Side-chain substitutions in a minibinder directed at a Hydrogenophaga SmpA/OmlA protein

A surface made of β-strands and loops, with charged, polar and nonpolar groups side by side, poses a problem of chemical matching: a binder must cover the nonpolar patches while satisfying the polar groups it buries. Here that surface belongs to a lipoprotein SmpA/OmlA domain-containing protein from Hydrogenophaga, and the binder is a 66-residue helical design. All structures and effects described are predicted, and none rests on a binding measurement.

Target sequence: MHPLFKRHFLALIASTLLLTACGGSDNEELHSKDLYGAYEVVTEGMSLTQLKTVIGTEPAGSRADGDDITIYTWVADEGSYLETTLHVNLQADYGVVGKTVLGPSGHKTASYL

Starting binder sequence: NELEIILLILKMIRRYLNYYYYELQRKIIRSKRGKEAEELKRKLEIYAEFLQSLNRIFYYYYKKVQ

Backbone model:
Amino acid sequence: MHPLFKRHFLALIASTLLLTACGGSDNEELHSKDLYGAYEVVTEGMSLTQLKTVIGTEPAGSRADGDDITIYTWVADEGSYLETTLHVNLQADYGVVGKTVLGPSGHKTASYL
Amino acid sequence: NELEIILLILKMIRRYLNYYYYELQRKIIRSKRGKEAEELKRKLEIYAEFLQSLNRIFYYYYKKVQ
């Protein structure tokens, strides 16, 4: 009953490879509510060090957006219904310029540019 | 079983749509002000409603696997 869906499924897997860097945290396990809470506390101009303190863990990954912005990503409850992602945009020599939380309790976003 | 496969497919679709939602927001963050940013925000609202619907479907199947 599964062979017909495997081909469409593999195509979906290939196209989602870029979505989230999966990385384990050695500290404390993040839950969806922790990332929604962090979203409310993260403010314009925060440094990466301040972000790590507020969120309580290292980011799962990062990527460049042009020459001047780095996007840091945290993931909570990975693989479950509650899976939640927080993206924070940091501009070099300034700090946080944007934040976005995506999850089952809603999608929230803010830009400070 | 088929329920677990459905959940896996829904999880992958959700991740793909979350990626597109964030890519639109990333463009808003790079753009300054104006009508282009407001039109992208309207697109974001459409994607957010679709993602909320997908999460309800995902929860339905998630409960069945419990």

The binder's first helix lies across the target's strands, while its second mainly meets the loops around target Tyr81 and Pro104. Each variant is made from, and compared with, the best design so far, called the incumbent. Mutated residues always belong to the binder, and their contact partners to the target.

According to the prediction, Glu23→Lys makes the binder much worse at holding the target. In the first helix, Glu23 forms a salt bridge with target Arg63. Lysine would replace that attraction with repulsion, which may explain why the variant has no reliable pose.

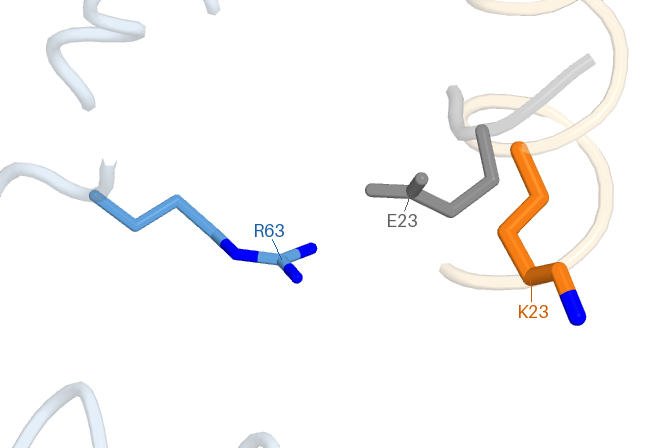
Glu23→Lys is shown beside target Arg63, with the old side chain gray, the new one orange and target residues blue. Only one of the repeated predictions is pictured each time, with dashes for its possible hydrogen bonds; the text counts only contacts that most of the models share.

With Tyr21→Arg in place, the binder is predicted to underperform the incumbent. The first-helix tyrosine rests on target Thr100, Leu102 and His107. A flexible cation is probably a poor substitute for a ring on this patch, although the variant's placement is too uncertain to assign contacts.

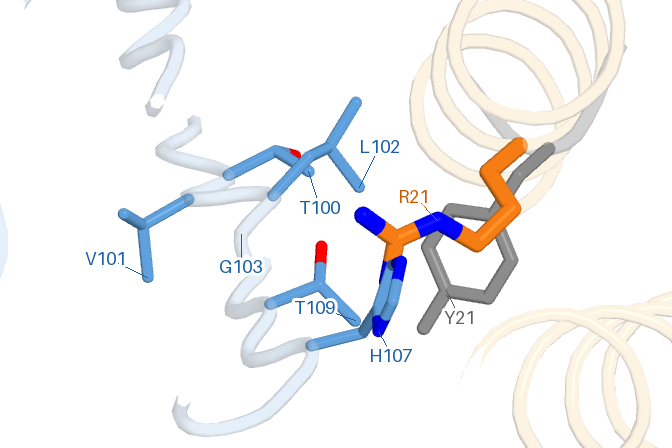
Tyr21→Arg is laid onto the earlier pose, near target Thr100, Leu102 and His107.

Predicted affinity for the target after Tyr19→Gln is reduced. Neither side chain at this first-helix position makes a persistent target contact, so the interface does not explain the loss.

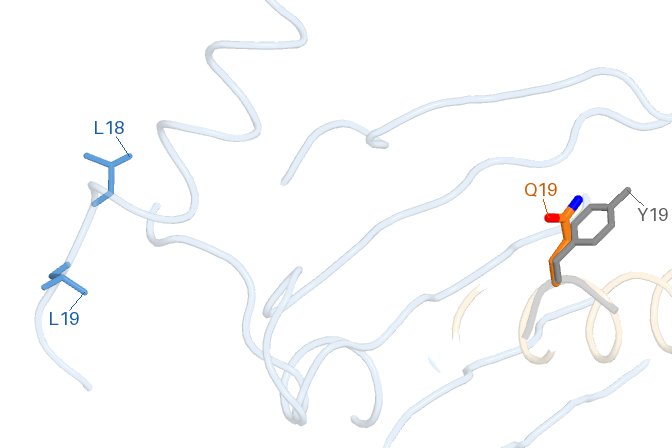
Tyr19→Gln is shown with target Leu18 and Leu19.

Tyr19→Leu is evaluated next, and the result is modelled as a looser binder than the incumbent. Leucine also lacks a steady partner. Hydrophobicity alone evidently does not replace the tyrosine, whose role remains unexplained.

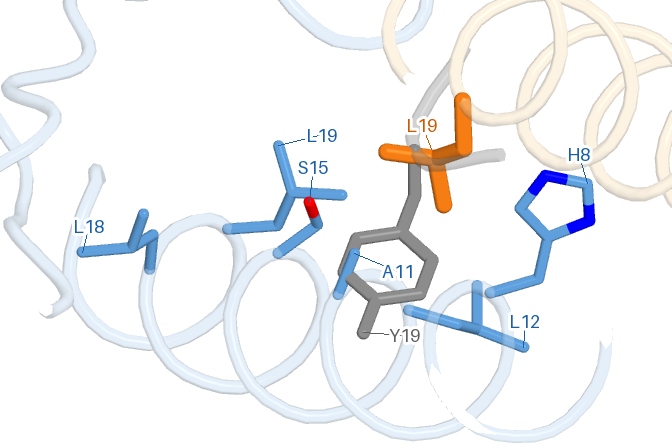
Tyr19→Leu is shown with target Leu12, Ser15, Leu18 and Leu19.

The variant combining Ile29→Phe and Tyr62→Leu is expected to bind far less avidly than the incumbent. Ile29, in the first helix, lies against target Asn89, and Tyr62, in the second, against Tyr81. No dependable pose emerges. Crowding at position 29 or loss of the ring at 62 could be responsible, but the two cannot be separated.

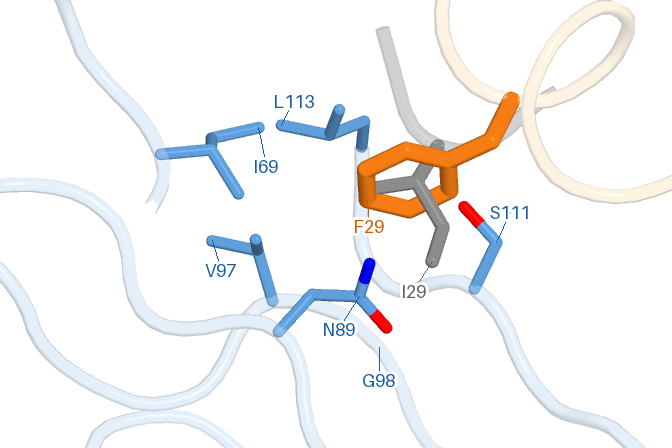
Ile29→Phe is shown with target Asn89, Val97, Gly98 and Ser111.

In the prediction, Tyr16→Asn with Tyr22→Ala leaves the binder about as good at holding the target. Both lie in the first helix. Tyr16 has no steady contact, and asparagine only grazes target Ile13. Tyr22 packs against target Ile71, His87 and Thr100 and hydrogen-bonds to Asn89, whereas alanine reaches only His87. Unless Asn16 compensates, the tyrosine contributes less than its contacts suggest.

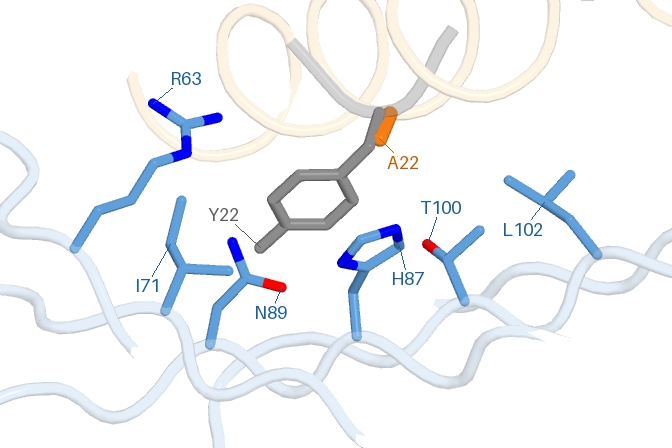
Tyr22→Ala is shown with target Ile71, His87, Asn89 and Thr100.

Carrying Tyr22→Asn and Arg26→Ala, the binder falls behind the incumbent in the model. Asn22 retains only the packing on target Ile71 and His87. Arg26, a turn further along, lies against target Ile71 and forms a salt bridge with Asp65, despite the nearby positive charge of Arg63; alanine scarcely reaches this surface. Binder Arg30 also loses its salt bridge to target Asp68. Weaker charge pairing is a plausible cause, though neither mutation is isolated.

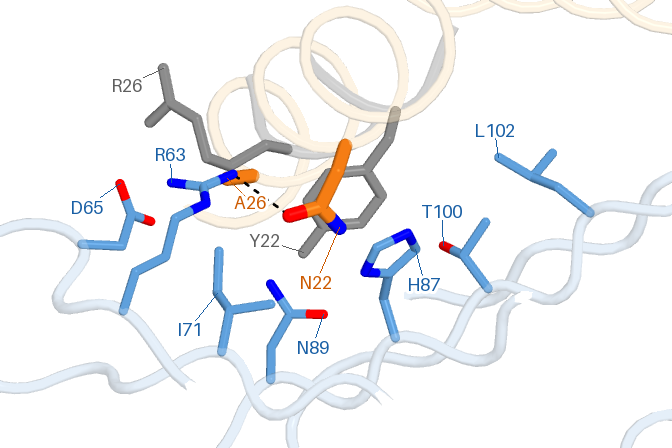
Tyr22→Asn and Arg26→Ala are shown with target Arg63, Asp65, Ile71 and His87.

Computed affinity after Arg26→Trp is lower. The indole hydrogen-bonds to target Asp65 and contacts Ile69, Asn89 and Leu113, but the pose shifts and the salt bridges to target Asp65 and Asp68 from binder positions 26 and 30 disappear. New packing apparently does not repay the lost charge pairs.

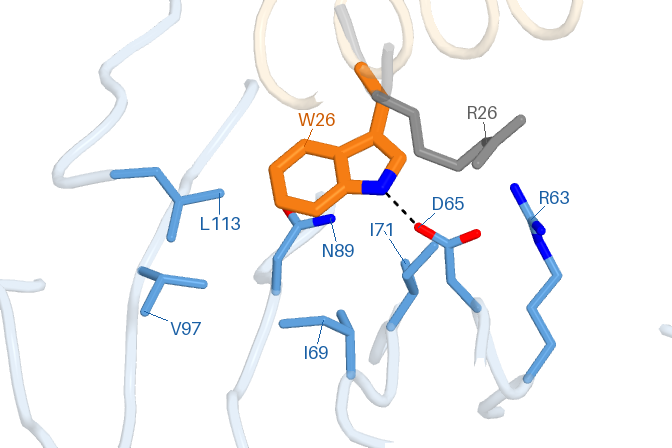
Arg26→Trp is shown with target Asp65, Ile69, Asn89 and Leu113.

For Arg30→Asn, the prediction is a looser binder than the incumbent. This first-helix arginine pairs with target Asp68, hydrogen-bonds to the Asp65 backbone and leans on Ile69. Short, neutral asparagine probably cannot do the same, although its pose is unresolved.

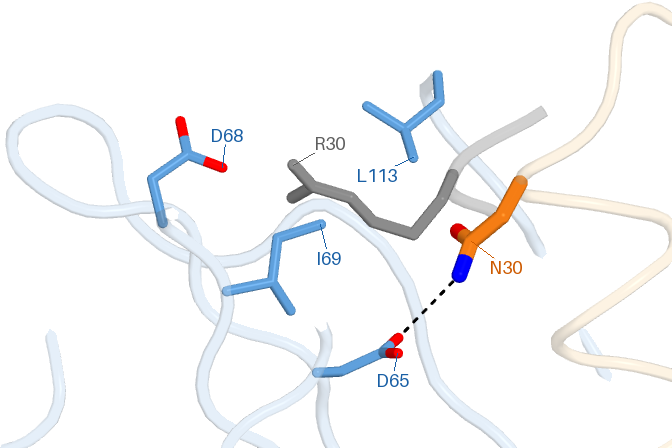
Arg30→Asn is shown with target Asp65, Asp68 and Ile69.

The Tyr22→Phe variant is predicted to bind far more avidly than the incumbent. The ring keeps its packing on target Ile71, His87 and Thr100, giving up only the hydrogen bond to Asn89. Burying the hydroxyl may cost more in desolvation than that bond returns. This would also fit the alanine variant, which sheds a useful ring and a costly hydroxyl together. The Phe22 design becomes the incumbent.

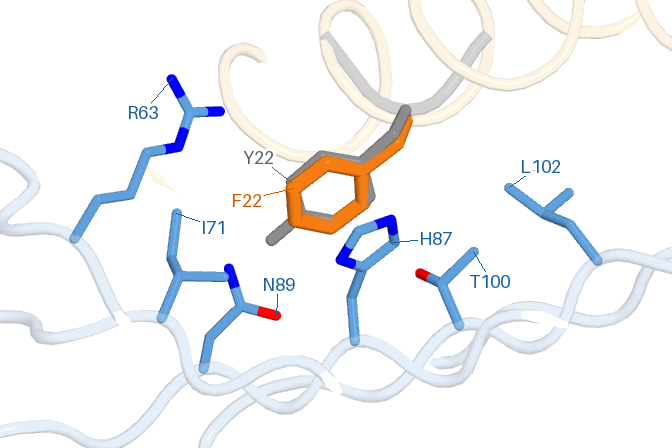
Tyr22→Phe is shown with target Ile71, His87, Asn89 and Thr100.

By the prediction, Tyr62→Glu makes the binder better at holding the target. Where tyrosine rests against target Tyr81, glutamate contacts Ser80 and hydrogen-bonds to the Tyr81 backbone. A carboxylate suits an exposed backbone NH, and this may anchor the second helix to the loop, even though binder Lys11 loses a hydrogen bond to target Gly79. Glu62 is carried forward.

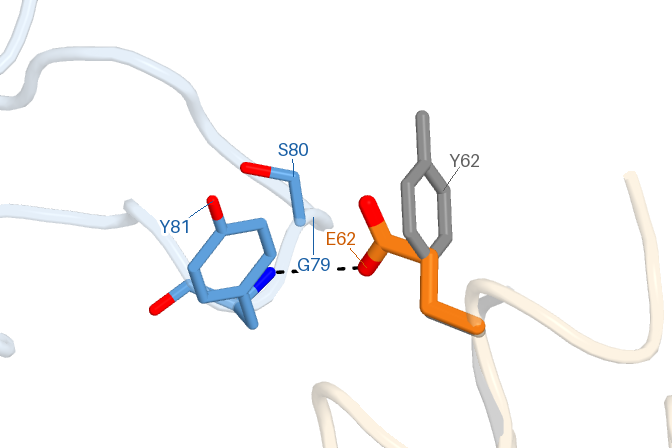
Tyr62→Glu is shown with target Gly79, Ser80 and Tyr81, the old binder laid onto the new pose.

With Ala48→Gly in place, the binder is expected to underperform the incumbent. The alanine methyl, on the second helix, packs against target His107, which glycine hardly touches. Glycine also tends to destabilize helices, so both packing and rigidity may suffer.

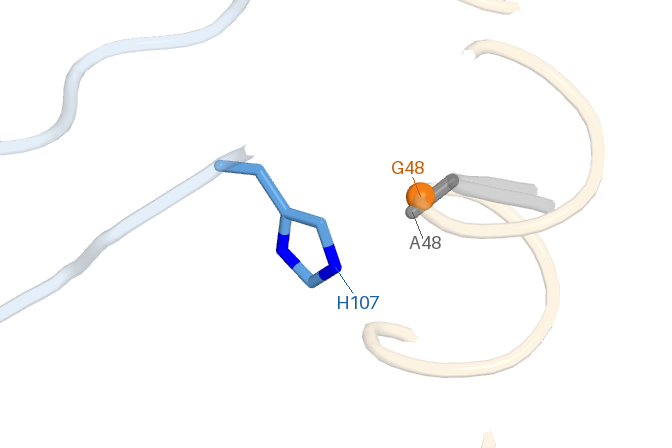
Ala48→Gly is shown beside target His107.

Modelled affinity after Glu23→Asp is reduced. The charge is conserved, yet the salt bridge to target Arg63 is lost. Aspartate is one methylene shorter, suggesting that this position needs reach as well as negative charge.

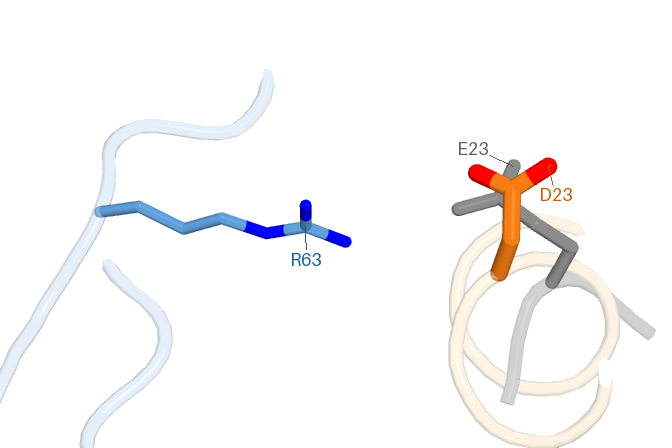
Glu23→Asp is shown beside target Arg63.

Evaluation of Arg15→His gives a binder predicted to be about as tight as the incumbent. This first-helix arginine pairs with target Glu83 in the starting design but has no steady partner in the incumbent. Histidine has none either, so little appears to be at stake.

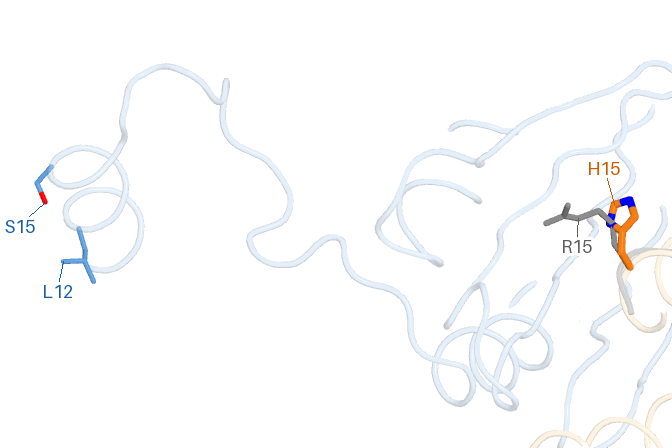
Arg15→His is shown with target Leu12 and Ser15.

The variant with Tyr21→His and Glu45→Gln is expected to bind much less avidly than the incumbent. Tyr21 covers target Thr100, Leu102 and His107, by now also hydrogen-bonding to the last, whereas histidine touches only Leu102. Binder Phe22 also slips off target Thr85 and Thr100. In the second helix, Gln45 preserves the glutamate's hydrogen bond to target His107. The contacts point toward the smaller, more polar ring, but a cost from neutralizing Glu45 cannot be excluded.

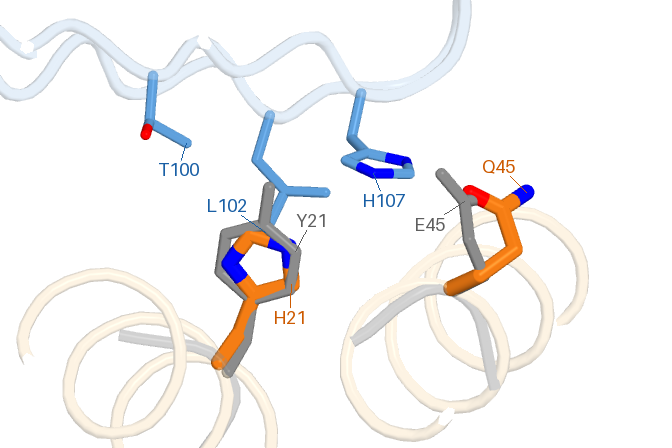
Tyr21→His and Glu45→Gln are shown with target Thr100, Leu102 and His107, the old binder laid onto the new pose.

Together, Tyr21→Phe and Gln25→Asp are predicted to make the binder better at holding the target. Phenylalanine loses the hydrogen bond to target His107 but keeps the packing on Thr100, Leu102 and His107. One turn along, Gln25 merely lies against target Thr100 and Thr109 in the incumbent, while aspartate hydrogen-bonds to both. Preserved ring packing and well-matched threonine hydroxyls may each contribute. Both mutations enter the incumbent.

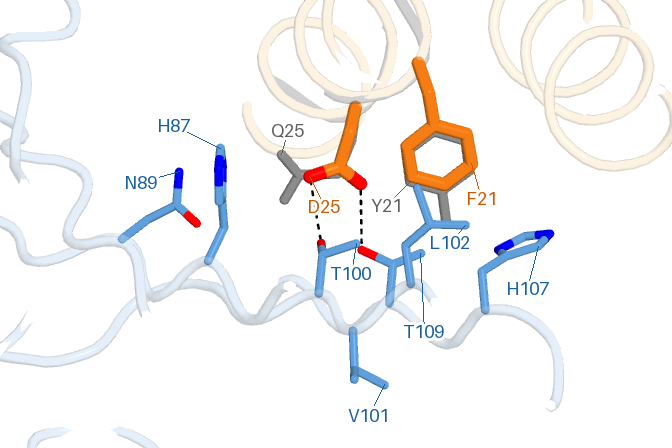
Tyr21→Phe and Gln25→Asp are shown with target Thr100, Leu102, His107 and Thr109.

With Tyr59→Lys in place, the binder roughly matches the incumbent in the model. Both side chains pack from the second helix against target Tyr81, so lysine's aliphatic stem apparently suffices. Tyr59 is retained.

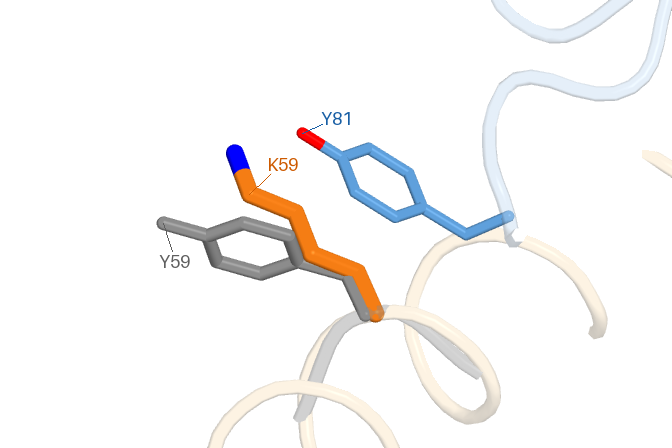
Tyr59→Lys is shown beside target Tyr81.

Predicted affinity after Ile29→Val with Glu45→Asp is reduced. Valine keeps the contact with target Asn89 and the backbone hydrogen bond to Ser111, but loses isoleucine's packing on Gly98 and Ser111. Asp45 still hydrogen-bonds to target His107. This variant alone cannot show which shortening matters.

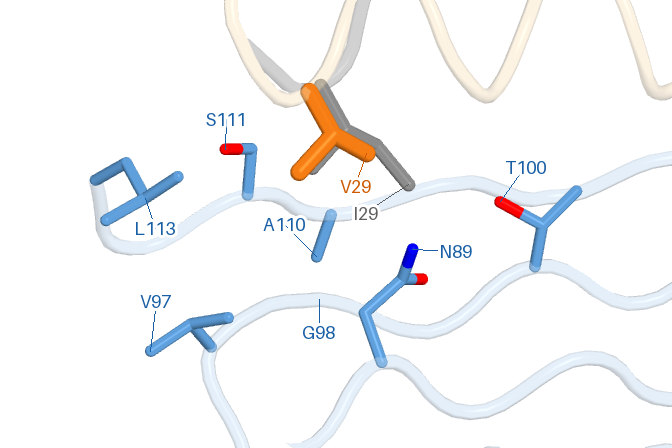
Ile29→Val is shown with target Asn89, Gly98 and Ser111.

Pairing Ile29→Val with Tyr59→Lys gives a binder computed to be about as tight as the incumbent, which stays unchanged. Valine loses the same packing as before, and lysine still meets target Tyr81. Since Lys59 alone is neutral, valine seems tolerated. That implicates Glu45→Asp in the preceding loss, although its retained hydrogen bond leaves the reason unclear.

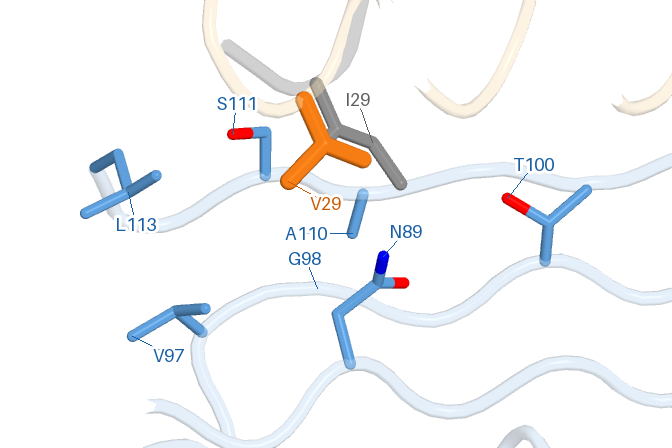
Ile29→Val is shown with target Asn89, Val97, Gly98 and Ser111.

The best design overall carries Tyr21→Phe, Tyr22→Phe, Gln25→Asp and Tyr62→Glu. It is predicted to bind far better than the starting design, with a confidently modelled interface.

Final binder sequence: NELEIILLILKMIRRYLNYYFFELDRKIIRSKRGKEAEELKRKLEIYAEFLQSLNRIFYYYEKKVQ

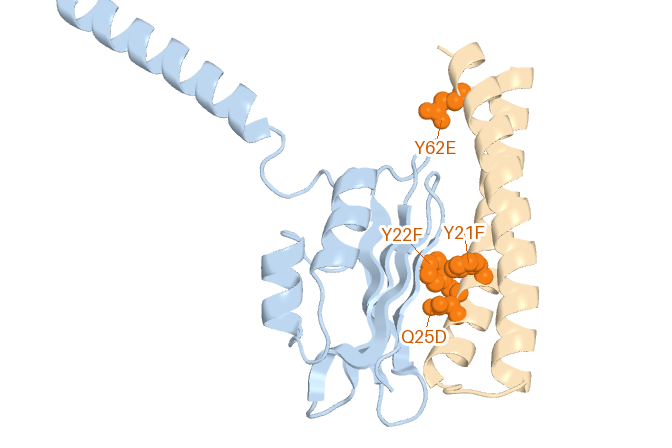
The final complex is shown with the target pale blue, the binder pale orange and the side chains that differ from the start as orange spheres.

The predictions favor a nonpolar aromatic center, with phenylalanines at binder positions 21 and 22 covering target Thr85, His87, Thr100, Leu102 and His107. Around it they favor polar groups of the proper charge and length: binder Glu23 for target Arg63, Arg26 and Arg30 for Asp65 and Asp68, Glu62 for the Tyr81 backbone and, as tested alongside Phe21, Asp25 for Thr100 and Thr109. Binder Ala48 and probably Glu45 are best kept beside target His107, and Tyr19 is preferred despite having no steady contact. Binder positions 15 and 59 tolerate the substitutions tried, and position 29 accepts isoleucine or valine.

The predictions disfavor a positive or shortened side chain at binder position 23, loss of the arginines at 26 and 30, glycine at 48, and arginine or probably histidine at 21. At position 22 they prefer a plain ring to a hydroxyl-bearing one, even at the price of a hydrogen bond.